# Substitutions in a minibinder against the tensin-3 SH2 domain

Target, the SH2 domain of mouse tensin-3: WYKADISREQAIAMLKDKAPGSFIVRDSHSFRGAYGLAMKVATPPPSVLHLNKKAGDLSNELVRHFLIECTPKGVRLKGCSNEPYFGSLTALVCQHSITPLALPCKLLIPE

Starting binder, 79 residues: SPRAAFLRRFKRFLREQGMDDVIGEVEDHARDEVAAGRGGASEREFRRRLRSFMERFLREFEGEEFARVVVRYLDRELN

All structures and outcomes here come from computational prediction, with nothing measured in an assay.

In the starting complex, binder helix 3 lies against the target's Arg8, Arg26, the Ser28 to Phe31 loop and the strand from His65 to Leu67. Helix 2 faces target Arg64, Glu69, Arg76, Lys78 and Gly79. Helix 1, the loop after it and helix 4 meet a target helix bearing Ser47, His50 and Leu51.

## F57H/E65N

Binder Phe57, in helix 3, rests against target Phe31 and Leu67, while Glu65, in helix 4, touches target Leu51. The F57H/E65N candidate shows poorer predicted binding than the starting design, which remains the current lead.

His57 keeps both neighbours, but Asn65 has no stable partner, and binder Glu25 loses its hydrogen bond to the target Gly79 backbone. Polar histidine may suit the hydrophobic patch less well, although either substitution could be responsible.

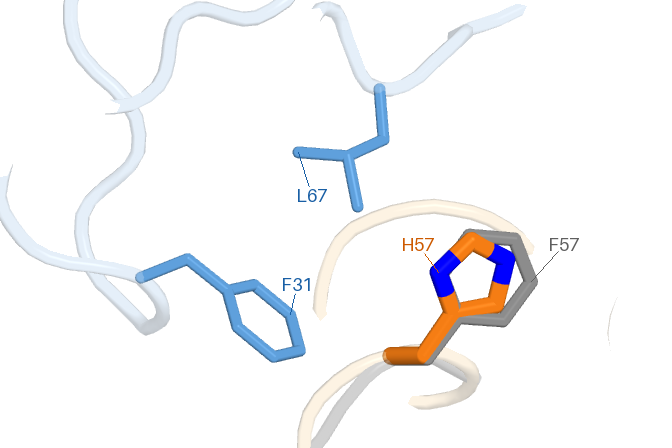
F57H beside target Phe31 and Leu67, with the old side chain gray, the new one orange and target residues blue. Here and below, any dashes link polar atoms that lie close in one sampled model; some don't hold up in repeat predictions, and the text doesn't count them.

## H29D/F61I

Binder His29, in helix 2, grazes target Lys78. Binder Phe61, in helix 3, nestles among target Phe31, Gly36, His65, Phe66 and Leu67. H29D/F61I is predicted to be an affinity-reducing change and is dropped.

Ile61 reaches only target His65 and Phe66, Asp29 makes no lasting contact, and salt bridges to target Arg64 and Arg76 disappear despite gains elsewhere. Isoleucine probably underfills the ring's space, though its effect is not isolated.

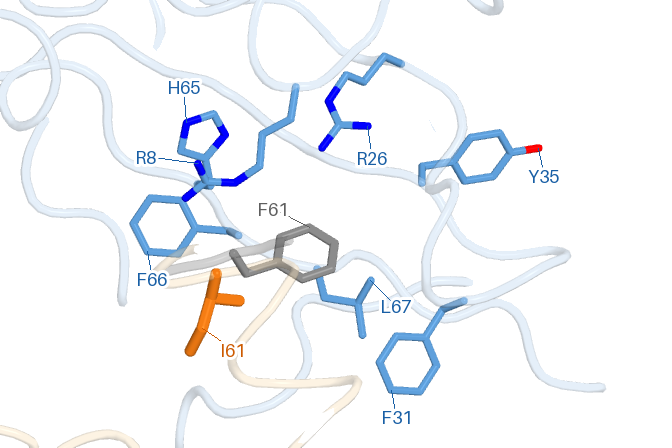
F61I with nearby target residues, including Phe31, His65, Phe66 and Leu67.

## Q17S/E65Y

Binder Gln17, in helix 1, brushes target His50, and Glu65 lies against target Leu51. Q17S/E65Y does not appreciably alter predicted binding, so the current lead stands.

Ser17 and Tyr65 reproduce the old contacts, suggesting that a ring at position 65 gains little from Leu51.

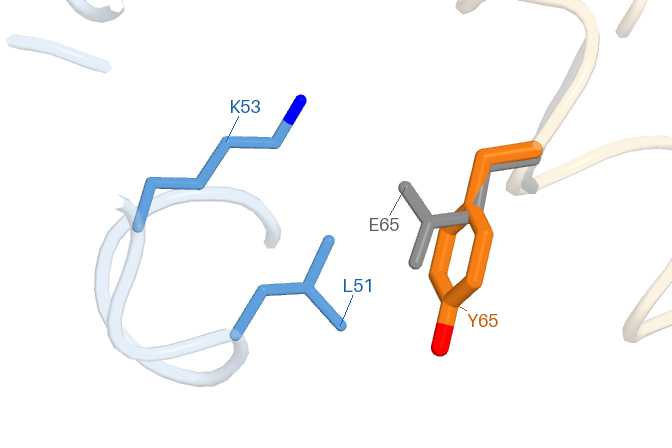
E65Y beside target Leu51 and Lys53.

## E16Q

Binder Glu16, in helix 1, hydrogen bonds through its backbone to target His50. Under E16Q, interaction with the target is expected to be essentially unaffected, and the candidate is not adopted.

Gln16 only skims His50. Neither the charge nor that hydrogen bond appears to matter much here.

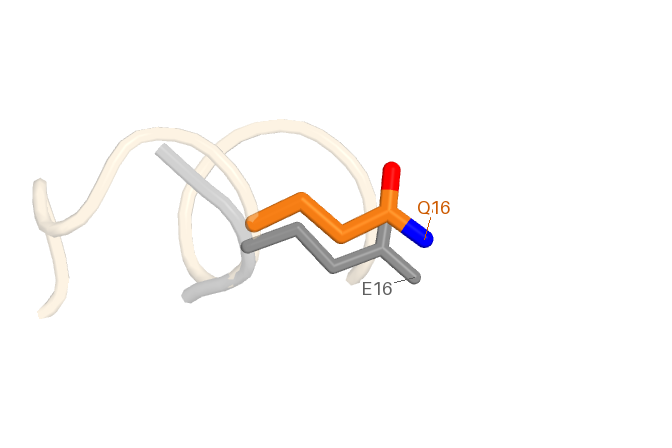
E16Q, with no target residue near enough to be drawn.

## E16Q/G18R

This candidate pairs the same substitution near target His50 with one at binder Gly18, a loop residue whose backbone hydrogen bonds to that of target Ser47. E16Q/G18R shows better predicted binding and becomes the current lead.

The backbone bonds at both positions persist, and Arg18 now lies against target Pro46 and His50. Binder Asp28 also trades its packing against target Lys78 for a salt bridge. Because E16Q alone is neutral, the gain probably comes from arginine covering surface that glycine cannot reach.

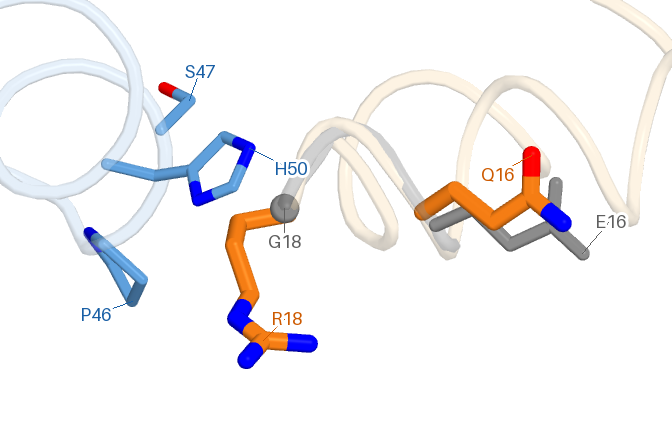
E16Q/G18R with target Pro46, Ser47 and His50.

## E60D/E65A

Binder Glu60, in helix 3, forms a salt bridge with target Arg26. It also hydrogen bonds to target Ser28 and Ser30, to the His29 and Ser30 backbone and, through its own backbone, to Arg8. Binder Glu65 touches target Leu51. E60D/E65A is computed to be a strongly affinity-reducing change and is discarded.

The binder can no longer be placed reliably. Aspartate keeps the charge but may be too short to reach this network, and a contribution from Ala65 cannot be excluded.

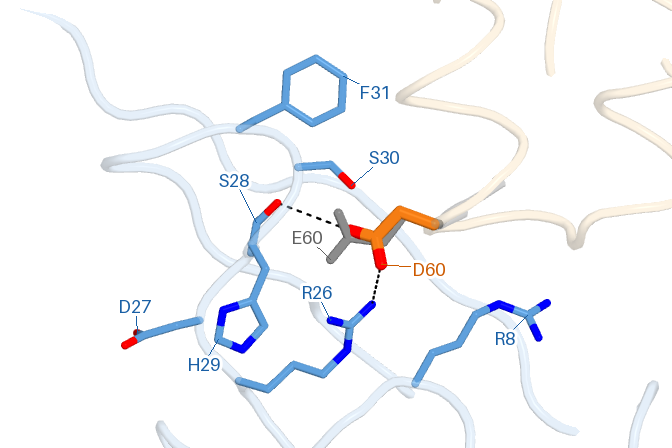
E60D with target Arg8 and Arg26 through Phe31.

## E60Q/E65W

The same binder positions change, Glu60 facing target Arg26 and the serine-bearing loop, and Glu65 facing target Leu51. E60Q/E65W sharply reduces predicted binding, leaving the current lead in place.

Again, no dependable binding geometry emerges. Glutamine has glutamate's length without its charge, which suggests that the site needs both, although Trp65 confounds the comparison.

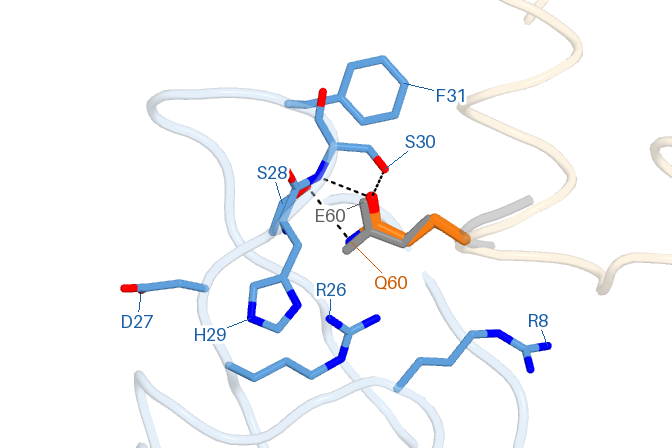
E60Q with target residues including Arg26, Ser28 and Ser30.

## D28Y/E65L

Binder Asp28, in helix 2, forms a salt bridge with target Lys78 and a hydrogen bond to the Gly79 backbone, while Glu65 adjoins target Leu51. Under D28Y/E65L, the interaction is expected to be disfavoured, and neither substitution is kept.

Tyr28 merely leans on Gly79, whereas Leu65 still meets Leu51. The lost polar bonds are the likelier cause, and new contacts from binder Gln17 and Arg18 to the target helix apparently fail to compensate.

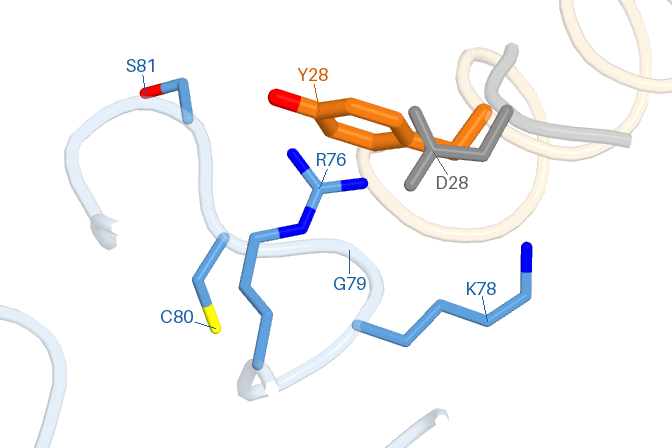
D28Y with target Arg76 and Lys78 through Ser81.

## E25I

In the current lead, Glu25 of helix 2 sits against target Lys78 and Gly79, forming a salt bridge with the former and a hydrogen bond to the latter's backbone. The E25I candidate shows much better predicted binding and becomes the current lead.

Ile25 touches the same residues without either polar bond. Binder Asp28 exchanges its Lys78 salt bridge for packing and lies near the like-charged target Glu69. These contacts do not readily explain the gain. Possibly isoleucine suits the hydrocarbon stem of lysine and avoids the cost of stripping water from a carboxylate.

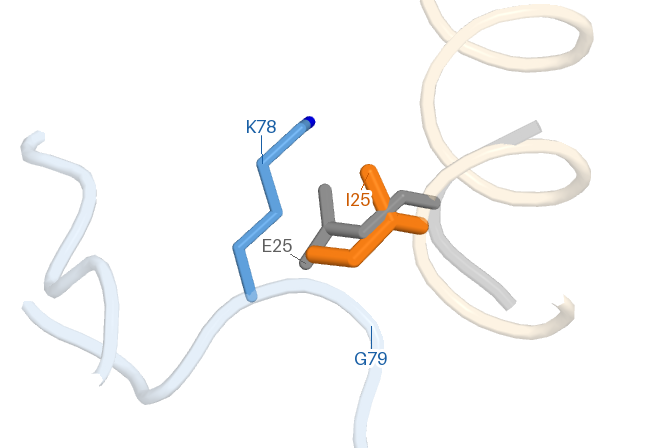
E25I beside target Lys78 and Gly79.

## F57L/F61T

Binder Phe57 and Phe61 share target Phe31 and Leu67, with Phe61 also reaching target Gly36, His65 and Phe66. F57L/F61T is modelled as a large loss of affinity and is set aside.

Leu57 retains only Phe31, while Thr61 touches target Phe66 and makes a backbone hydrogen bond to target Arg8. Neither reaches Leu67. Removing both rings probably leaves the hydrophobic patch poorly covered.

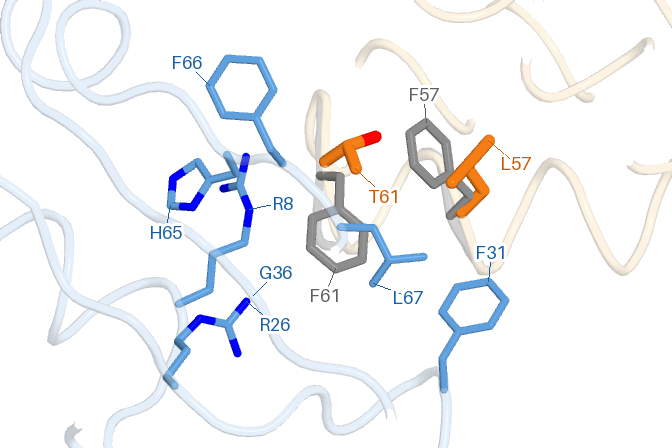
F57L/F61T with target residues including Phe31, Phe66 and Leu67.

## F57Y

Here binder Phe57, against target Phe31 and Leu67, gains a hydroxyl group. F57Y leaves predicted binding about the same, and the current lead keeps phenylalanine.

Tyr57 holds both contacts, although binder Glu62 loses its backbone bond to target Arg8 and Glu65 leaves target Leu51. The preserved six-membered ring likely explains the tolerance.

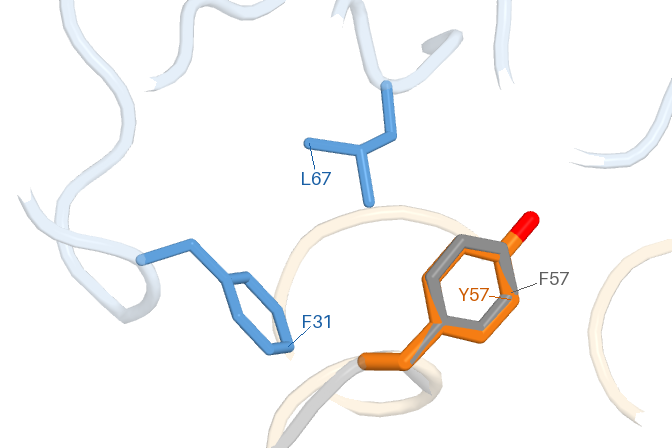
F57Y beside target Phe31 and Leu67.

## E60L

Binder Glu60, bonded to target Arg8, Arg26 and the Ser28 to Ser30 segment, now changes alone. Under E60L, the interaction is predicted to be heavily disfavoured, and the candidate is rejected.

The binder's placement becomes uncertain. Leucine's side chain offers neither charge nor hydrogen bonds, so this single substitution supports the inference that Glu60 anchors the complex.

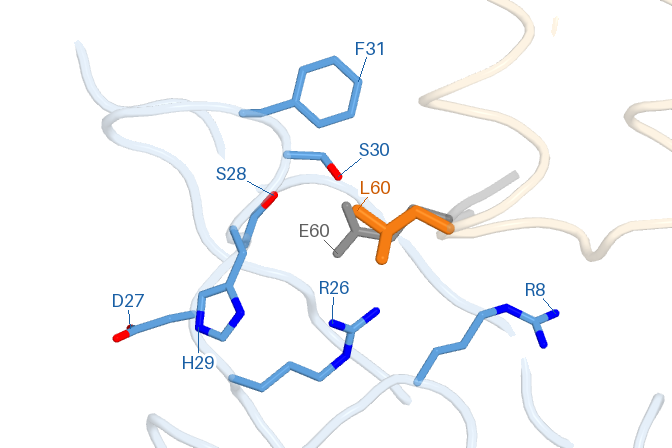
E60L with target Arg8 and Arg26 through Phe31.

## I25Y/E62Y

Binder Ile25 contacts target Lys78 and Gly79, and Glu62, in helix 3, bonds through its backbone to target Arg8. I25Y/E62Y shows far poorer predicted binding and is not carried forward.

These contacts all survive, and Tyr25 adds a hydrogen bond to the Lys78 backbone, so they do not account for the loss. Excess bulk at position 25 or the loss of negative charge near Arg8 could contribute.

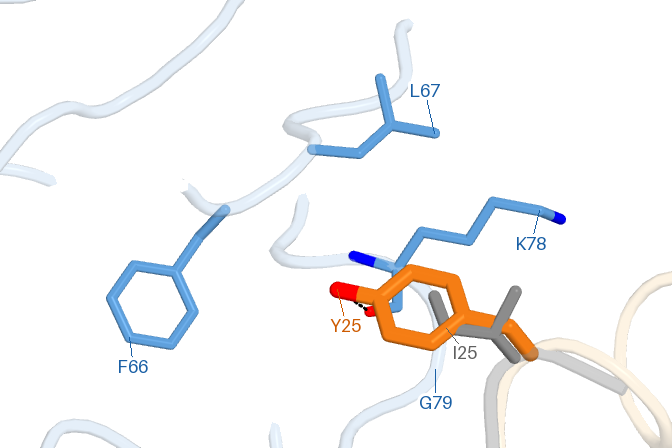
I25Y with target Phe66, Leu67, Lys78 and Gly79.

## Q17F/F53T

Binder Gln17 lightly touches target Ser47 and His50, while Phe53, in helix 3, spans target Phe31 and Lys78. Q17F/F53T is an affinity-reducing change in the prediction, so the current lead stays.

Phe17 settles against His50, but Thr53 keeps only Phe31. Binder Met19 gains contact with target Ser47, Arg18 loses its backbone bond there, and binder Phe66 parts from target Val48. Either the smaller residue at 53 or the rearrangement around 17 may be the cause.

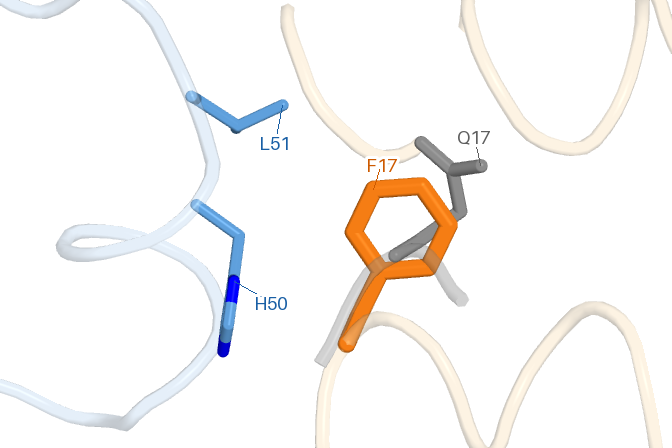
Q17F beside target His50 and Leu51.

## R56H/F66H

Binder Arg56, in helix 3, hydrogen bonds to the target Ser30 backbone and touches Phe31. Binder Phe66, in helix 4, rests on target Ser47, Val48 and Leu51. R56H/F66H boosts predicted binding and becomes the current lead.

His66 keeps those neighbours and adds a hydrogen bond to Ser47, whereas His56 makes only glancing contact. Binder Gln17 gains a hydrogen bond to target His50, and Arg18 loses its backbone bond to Ser47. A ring that both packs and hydrogen bonds at 66 is a plausible benefit, but neither substitution is tested alone.

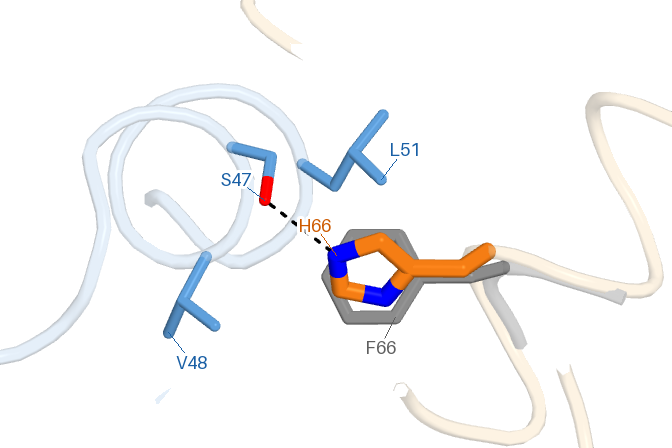
F66H with target Ser47, Val48 and Leu51.

## R59F/F61W

Binder Arg59, in helix 3, scarcely reaches target Arg8, while Phe61 sits between target Phe31, Gly36 and the His65 to Leu67 strand. Under R59F/F61W, the interaction is expected to be strongly disfavoured, and the pair is dropped.

Phe59 finds no consistent partner. Trp61 gains hydrogen bonds with target Arg8 and the target Phe66 backbone, leaves Gly36 and touches Ser28. Binder Glu60 meanwhile loses its packing against target Arg26 and Ser28. The larger ring may crowd that anchor, though R59F could share responsibility.

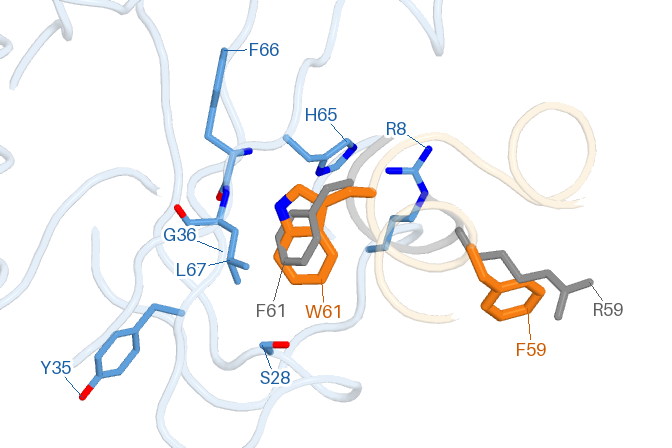
R59F/F61W with target residues including Arg8, Ser28, Gly36 and Phe66.

## D32W/E60Q

Binder Asp32, in helix 2, forms a salt bridge with target Lys78 close to the like-charged Glu69, and Glu60 engages target Arg26 and the adjoining loop. D32W/E60Q shows much poorer predicted binding and is not adopted.

No trustworthy arrangement of the complex results. This matches every other replacement of Glu60, so E60Q is the probable cause and the effect of Trp32 remains unknown.

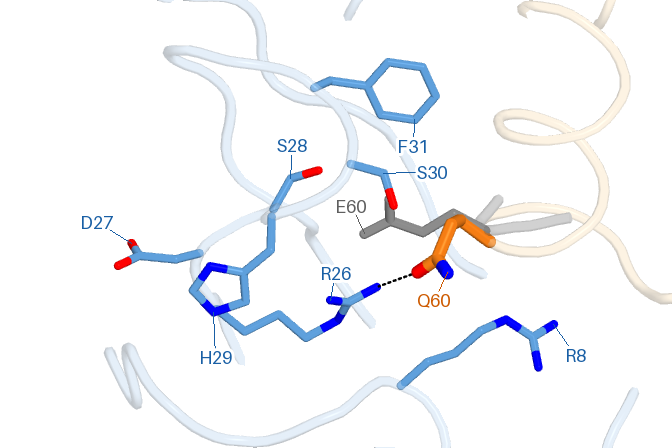
E60Q with target residues including Arg8, Arg26, Ser28 and Ser30.

## The final design and what the target favours

The best design carries E16Q/G18R/E25I/R56H/F66H. Its interface is confidently modelled, and its predicted binding is far better than that of the starting design.

Final binder: SPRAAFLRRFKRFLRQQRMDDVIGIVEDHARDEVAAGRGGASEREFRRRLRSFMEHFLREFEGEEHARVVVRYLDRELN

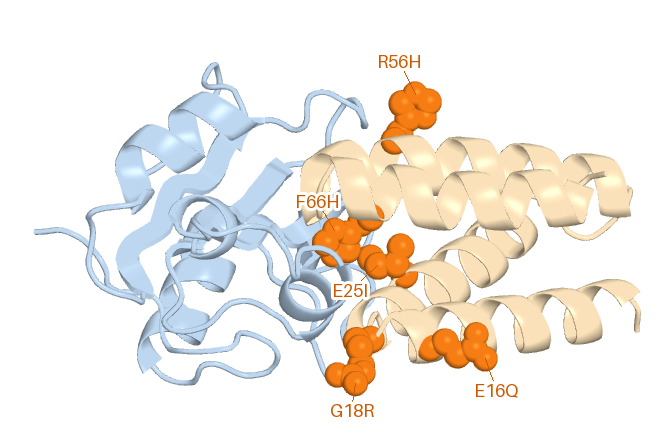
The final complex, with the target pale blue, the binder pale orange and side chains that differ from the start as orange spheres.

The predictions favour an interface built around binder helix 3. Position 60 calls for glutamate, whose charge and reach appear to match target Arg26 and the serine-bearing loop. Beside it, the hydrophobic surface around target Phe31 and Leu67 is best served by phenylalanine at 61, phenylalanine or tyrosine at 57, and probably phenylalanine at 53, although the evidence for 53 and 61 comes from paired substitutions.

On helix 2, the predictions favour compact, nonpolar Ile25 against target Lys78 and Gly79, with Asp28 retained near target Arg76. Along the target's Pro46 to Leu51 helix, they favour the long side chain of binder Arg18 and the polar ring of His66, the latter tested only with His56. Binder position 65 appears more permissive, accepting tyrosine as well as glutamate.

The changes to avoid, by these predictions, are replacing Glu60, shrinking the helix 3 aromatics and, less certainly, introducing bulkier rings at 25, 28 or 61. An added hydrogen bond does not by itself signal better predicted binding, and seems most useful where the surrounding packing is preserved.